# Designing a nanobody against a Campylobacter cyclophilin-like protein

The target is a cyclophilin-like domain-containing protein from Campylobacter, possibly just one domain of it.

Target sequence: MRKILAIFMLFAGLNLAAEEKMQNLKIVLKSSNGEATAILDDTAAARSFAAQLPLTLNLEDYGGHEKVAKLPKPLDTRGAPSGSDGKKGEISYFAPWNNFVIYYGYQPYYEGIVRLGVIEGDVSSVVKDGQIKIELVK

Starting nanobody: QVQLVESGGGLVQAGDSLRLSCAASGRSFGYADLGWFRQAPGKERERVASINMYGNSTDYADSVKGRFTISRDNAKRTLYLQMNTLKPEDTAVYYCAATLSRWDDYWGQGTQVTVSS

Modelled complex:
């Protein structure tokens, strides 16, 4: 009967790890072209971003591979590396300009980039200049 | 704080070339959008060229397209303007400008370019 308890403890540990991954915050981005959802990272920056939601921002193009808008308040970047690259589908914060960023192309490593999360699937509905509304998914 | 210092101006003849430089002091150069502006006597200051912080997006006034080239070297903290095929109407004081945020525009003192016919 010794083998039943050991097996049960192993499966319980694996289930806990799976449940932790399912608790990342989810947001919806709404534009005149439609909607996309994104999963936020479990970071101080992503949590401080979520705490400002809902937001209405005005996106503009920058550099031909990203859309940007200034945030109302700075984010908490504790524990973030000094910079990052930006990949298509990522949402990020550019600390020097206090910008919210959506990447629709590749940005090589730049000091000041802090990743917030990733858009699920196609980004085309939210890669557009103009108004975007961002809300937590309940 | 950022200080910007232009150099490379002078008196030249029509058809000549000049290269302007703008040296920056301070750590914020790599986070700035940069531009060249000019002001001729009795005229308003006008934008000549601009370049984003990545160096991958530039814009030019119609009057200088094809003749002037803006570039930047972030390692040297220097902005450049290559001015080819200069005309008398290019005579002006040329200013370097840096935008670090909506509220933080910085200007150099200017360098005179005079193009004689």
């Amino acid at each position: 009967m010794r083998k039943i308890l050991a097996i049960f403890m192993l499966f319980a540990g694996l289930n806990l790890a799976a449940e932790e991954k399912m608790q990342n915050l989810k947001i919806v981005l709404k534009s005149s072209n439609g909607e996309a959802t994104a999963i936020l990272d479990d970071t101080a920056a992503a949590r401080s971003f979520a705490a400002q939601l809902p937001l209405t921002l005005n996106l503009e193009d920058y550099g031909g591979h990203e859309k940007v808008a200034k945030l109302p308040k700075p984010l908490d970047t504790r524990g973030a590396p000094s910079g990052s690259d930006g990949k298509k589908g990522e949402i990020s914060y550019f600390a020097p300009w206090n910008n919210f960023v959506i990447y629709y192309g590749y940005q090589p490593y730049y000091e000041g980039i802090v990743r917030l999360g990733v858009i699920e699937g196609d980004v085309s509905s939210v890669v557009k200049d103009g108004q975007i509304k961002i809300e937590l998914v309940k | 704080q950022v200080q910007l210092v232009e150099s490379g101006g002078g008196l030249v003849q029509a058809g000549d070339s000049l290269r302007l430089s703008c040296a920056a002091s301070g750590r914020s150069f790599g986070y700035a959008d940069l531009g060249w502006f000019r002001q001729a006597p009795g005229k308003e200051r006008e934008r000549v060229a601009s370049i984003n912080m990545y160096g991958n997006s530039t814009d030019y006034a119609d009057s200088v397209k094809g003749r002037f080239t803006i570039s930047r070297d972030n390692a040297k903290r220097t902005l450049y303007l290559q001015m080819n095929t200069l005309k008398p109407e290019d005579t002006a004081v040329y200013y370097c400008a840096a935008t670090l945020s909506r509220w933080d525009d910085y200007w150099g003192q200017g360098t005179q370019v005079t193009v004689s016919s």

Numbering runs sequentially along each chain, without an antibody scheme. The starting design sits mainly on its CDR1 and CDR2 loops. Binder Y31 rests against target F94, P96 and Y110, binder D33, N52 and M53 gather around target Y62, and binder Y54 reaches toward target E66.

All structures and outcomes here are computed predictions, with no laboratory measurement behind them. Each design edits the parent, the best nanobody so far, and is compared with it.

## The loops around target Y62 and W97

Problem: Binder G30 hydrogen-bonds through its backbone to target Y110, and N52 lies against target Y62. What follows from G to R at position 30 and N to E at position 52?

Solution: Predicted binding is far weaker, and the parent stays. No reliable pose emerges, so contacts cannot show which new charge is responsible.

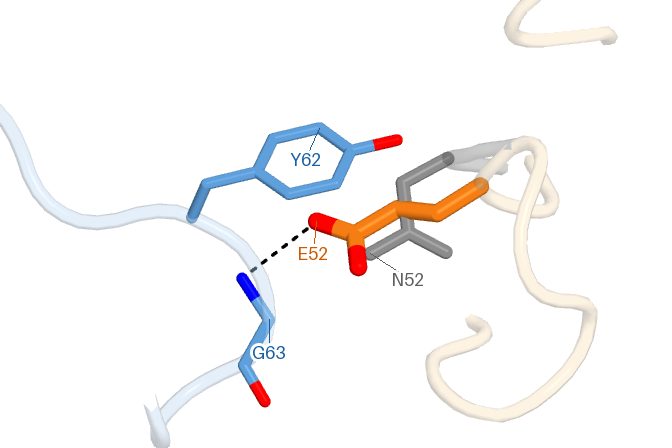
N to E at position 52 near target Y62 and G63, with the old side chain gray, the new one orange and target residues blue. These views use one predicted model apiece and draw its polar contacts as dashes; the text counts only contacts that most of the models share.

Problem: Binder L100 and S101 only graze target W97. How do L to F at position 100 and S to G at position 101 fare?

Solution: The calculation favors this design, which becomes the parent. Both positions still just brush W97, but binder Y31 gains contact with target E111, and M53 with W97. The pair may help indirectly, by letting neighboring loops settle.

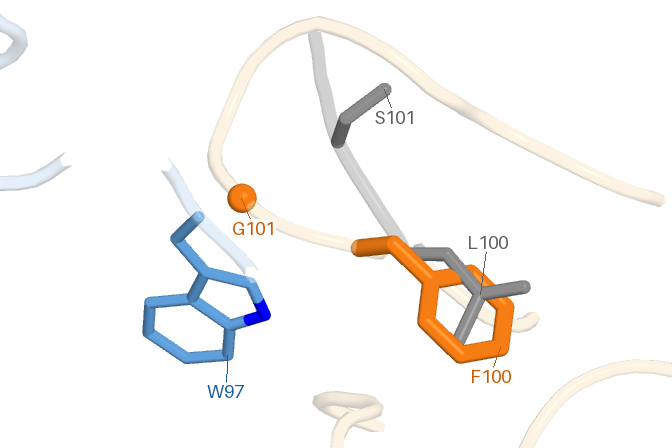
L to F at position 100 and S to G at position 101, beside target W97.

## Binder position 54 and its surroundings

Problem: Binder Y54 packs against target Y62, H65, E66, Q107 and Y110, hydrogen-bonding to E66 and Q107, while F100 skims W97. What about Y to H at position 54 with F to W at position 100?

Solution: The modelled interface deteriorates sharply. H54 retains only packing on Q107 and Y110, and binder N52 and M53 lose contacts with target Y62. W100 remains peripheral. Histidine is probably too short to span the site.

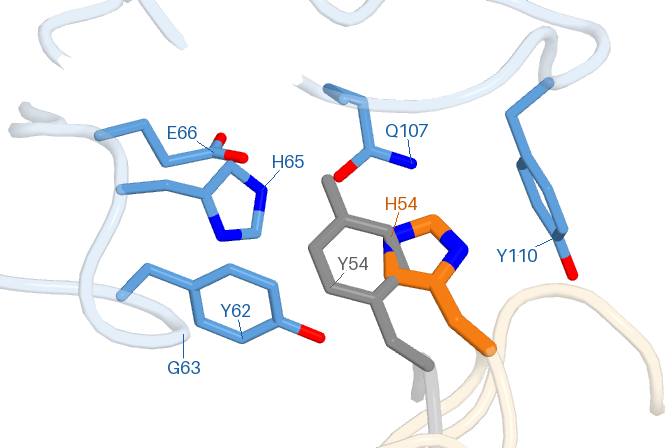
Y to H at position 54, among target Y62, H65, E66, Q107 and Y110.

Problem: Binder Y54 offers its hydroxyl to target E66 and Q107, and R102 forms a salt bridge with target E60. What happens with Y to F at position 54 and R to S at position 102?

Solution: The design is strongly disfavored by the calculation. F54 keeps most of the packing but loses E66 and the hydrogen bonds, and S102 has no stable partner. Either loss could matter.

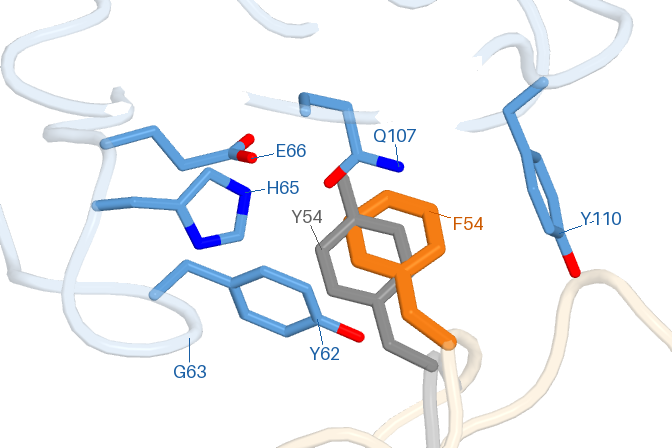
Y to F at position 54, among target Y62, H65, E66, Q107 and Y110.

Problem: From the same parent, with binder Y54 reaching target E66 and R102 paired with E60, what comes of Y to M at position 54 and R to Y at position 102?

Solution: Predicted binding is weaker. M54 touches only target P108 and Y110, Y102 leans on E60 without a salt bridge, and binder Y31 loses packing on F94 and E111. A flexible chain seems a poor substitute for tyrosine's ring and hydroxyl.

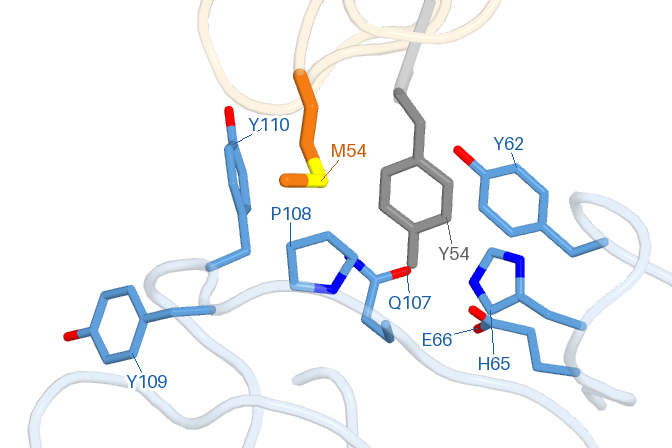
Y to M at position 54, with target Y62, E66, P108 and Y110.

Problem: Binder D33 hydrogen-bonds to target Y62 and touches W97, while Y54 spans Y62 to Y110. How does the interface take D to E at position 33 and Y to L at position 54?

Solution: It deteriorates greatly in the model, leaving no dependable pose. Glutamate may overreach and leucine lacks a polar tip, but their effects cannot be separated. The parent remains unchanged.

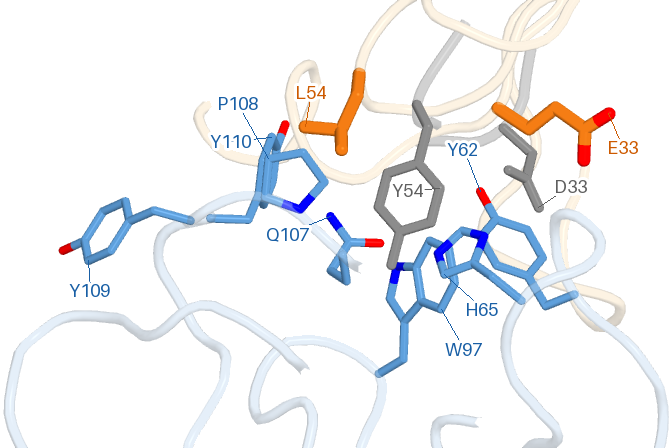
Y to L at position 54 and D to E at position 33, near target Y62, H65, W97 and Y110.

## The rim near target K70 and E111

Problem: Binder S28 has no lasting target contact, and W103 packs against target K70. What do S to N at position 28 and W to E at position 103 do?

Solution: Predicted binding is stronger, and both edits pass into the new parent. Neither new residue holds a steady contact, so the contacts leave the gain unexplained.

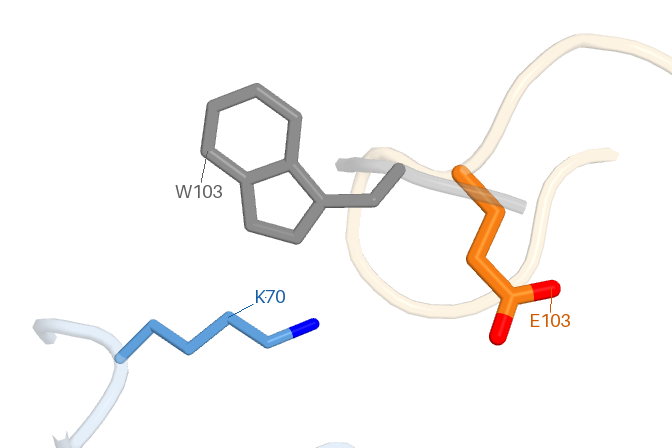
W to E at position 103, near target K70.

Problem: Binder G30 meets target Y110 through its backbone, and R102 pairs with target E60. What results from G to K at position 30 and R to G at position 102?

Solution: The modelled interface is about as good as before, so the parent stays. K30 keeps the backbone bond and adds a salt bridge to target E111, G102 loses E60, and binder E103 now touches K70. Gains and losses may cancel, or both bridges may be worth little.

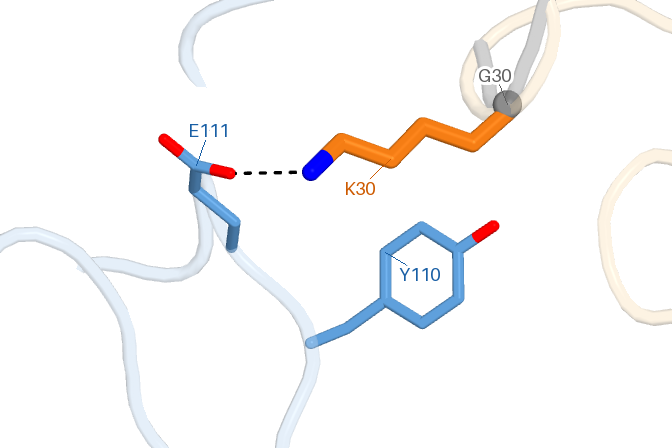
G to K at position 30, beside target Y110 and E111.

Problem: Binder D105 has no regular target partner, and G30 still bonds to Y110. What if G to K at position 30 comes with D to T at position 105?

Solution: Predicted binding is essentially unchanged, and neither edit is kept. K30 again pairs with E111, while T105 stays clear of the target. With R102 intact this time, the new bridge appears to add little, perhaps because water competes for the charges.

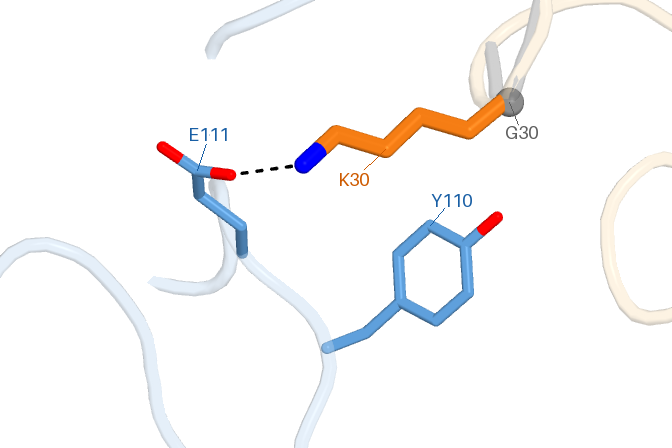
G to K at position 30 in this design, with target Y110 and E111.

## The aromatic patch and its neighbors

Problem: Binder Y31 packs on target F94, P96, Y110 and E111 and hydrogen-bonds to E111's backbone, while Y54 bonds to E66. What is the effect of Y to V at position 31 and Y to F at position 54?

Solution: The calculation heavily disfavors the pair. V31 keeps F94, P96 and its backbone bond to W97 but loses Y110 and E111. F54 again loses E66. Both designs containing F54 fare badly, suggesting that the hydroxyl matters, although neither isolates it.

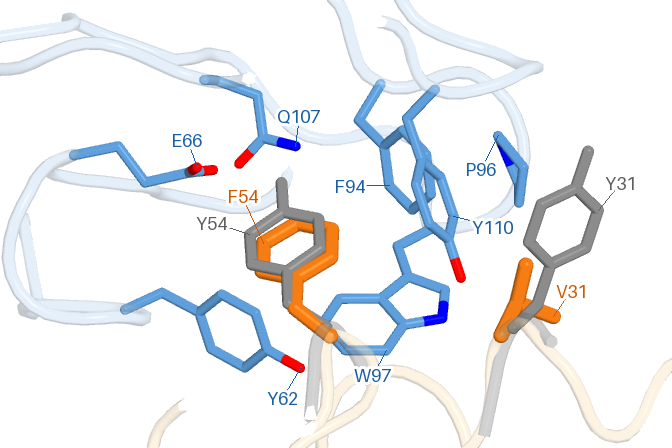
Y to F at position 54 and Y to V at position 31, with target E66, F94, P96 and Y110.

Problem: Binder D33 and N52 both touch target Y62, D33 with a hydrogen bond. How do D to P at position 33 and N to P at position 52 turn out?

Solution: Predicted binding is much weaker, with no trustworthy pose. Proline removes the polar groups and restricts the backbone, which may distort both loops.

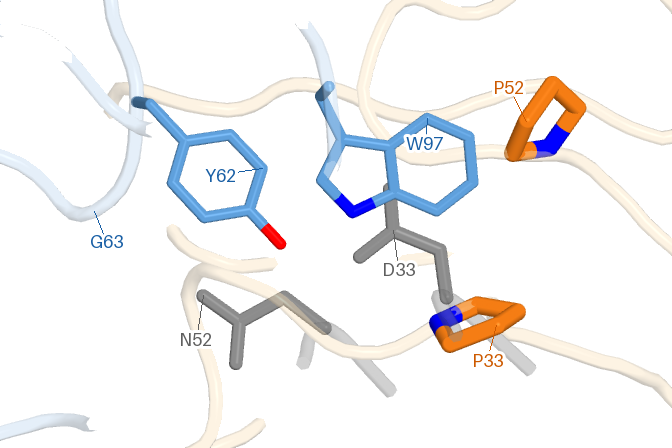
D to P at position 33 and N to P at position 52, near target Y62, G63 and W97.

Problem: Binder G30 bonds to target Y110, and F100 lightly touches W97. What follows G to D at position 30 and F to D at position 100?

Solution: The modelled interface deteriorates severely. Both positions keep those contacts and binder G101 gains a bond to K70, but Y31 loses its packing on target E111 and R102 its bridge to E60. D30 may be repelled by E111, or D100 may unsettle CDR3.

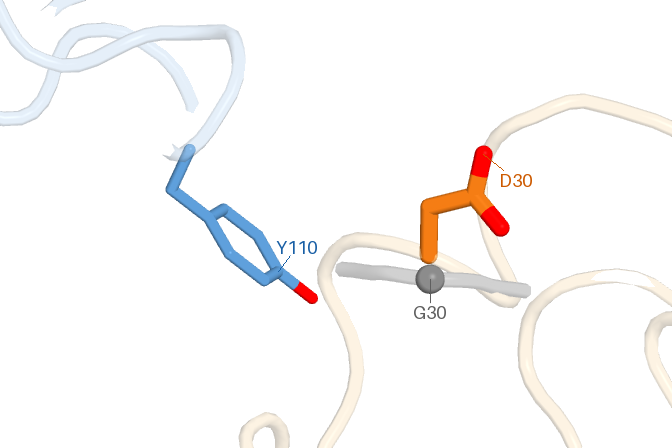
G to D at position 30, beside target Y110.

Problem: Binder M53 nestles among target Y62, F94, W97 and Y110, next to Y54 and its bond to E66. What about M to F at position 53 and Y to K at position 54?

Solution: This design is strongly disfavored, and no convincing pose is found. Phenylalanine may crowd the aromatic cluster, and lysine, though opposite in charge to E66, lacks a flat packing surface.

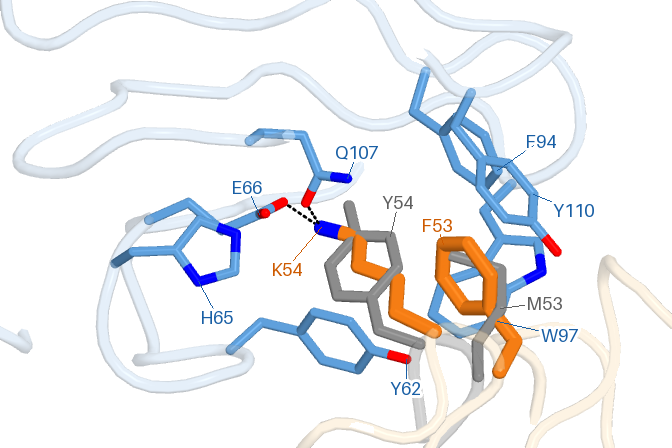
Y to K at position 54 and M to F at position 53, among target Y62, E66, F94, W97 and Y110.

Problem: Binder M53 occupies that cluster with a backbone bond to target Y62, and R102 pairs with E60. How do M to I at position 53 and R to Y at position 102 compare?

Solution: The modelled interface improves, giving a new parent. I53 keeps methionine's contacts and adds a backbone bond to Y110. Y102 leaves E60 to pack on target K70 and N99, hydrogen-bonding to K70's backbone and to N99. Either a stiffer hydrophobic residue or the new tyrosine contacts could explain the gain. Y102 sat differently in the weaker design with M54, so its value may depend on context.

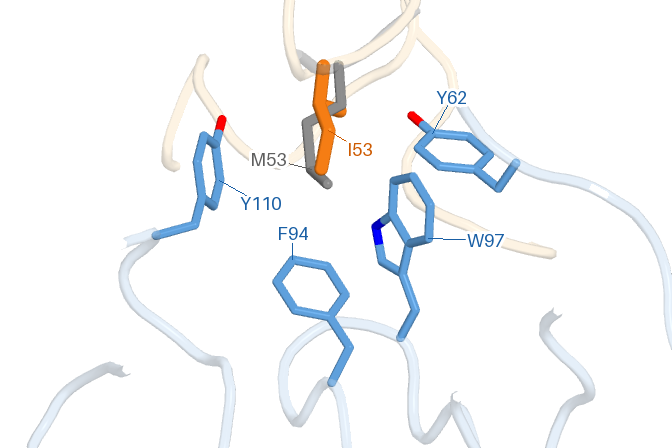
M to I at position 53, among target Y62, F94, W97 and Y110.

Problem: Binder Y31 lies across target F94, P96, Y110 and E111, while S57 grazes target G63. What comes of Y to R at position 31 and S to M at position 57?

Solution: Predicted binding is far weaker, no pose is reliable, and the parent stands. Arginine plausibly suits this largely nonpolar patch poorly, though M57 may contribute.

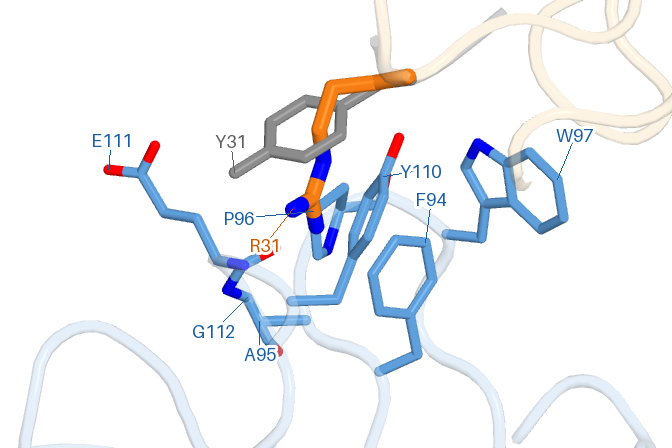
Y to R at position 31, laid onto the parent's pose, with target F94, P96, W97, Y110 and E111.

## What this target wants

The best design carries N28, I53, F100, G101, Y102 and E103. Its modelled interface is confident, and predicted binding is far stronger than at the start.

Final nanobody: QVQLVESGGGLVQAGDSLRLSCAASGRNFGYADLGWFRQAPGKERERVASINIYGNSTDYADSVKGRFTISRDNAKRTLYLQMNTLKPEDTAVYYCAATFGYEDDYWGQGTQVTVSS

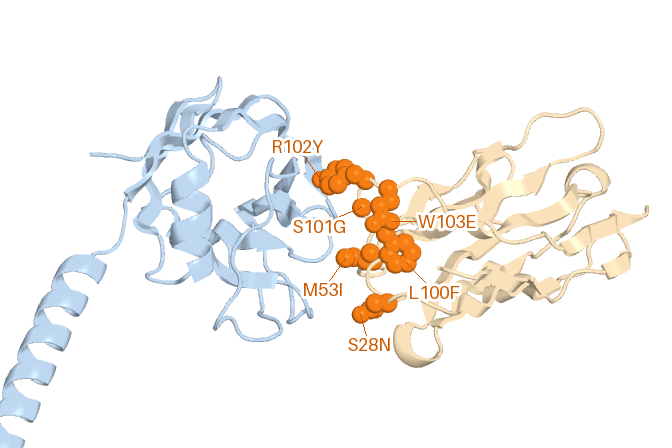
The final complex, with the target pale blue, the binder pale orange and side chains that differ from the start as orange spheres.

Because edits come in pairs, individual preferences are inferences. The predictions favor tyrosines at binder positions 31 and 54, whose rings pack while their hydroxyls reach target E111 and E66. They favor an aliphatic residue at 53 among target Y62, F94, W97 and Y110, and the short polar D33 and N52 beside Y62. In CDR3, they favor F100 with G101, E103 in company with N28, and a tyrosine at 102 reaching target K70 and N99.

Position 30 accepts glycine or lysine, with no evident reward for a salt bridge. The calculations disfavor designs that replace either anchoring tyrosine, put prolines at 33 and 52, or place aspartates at 30 and 100.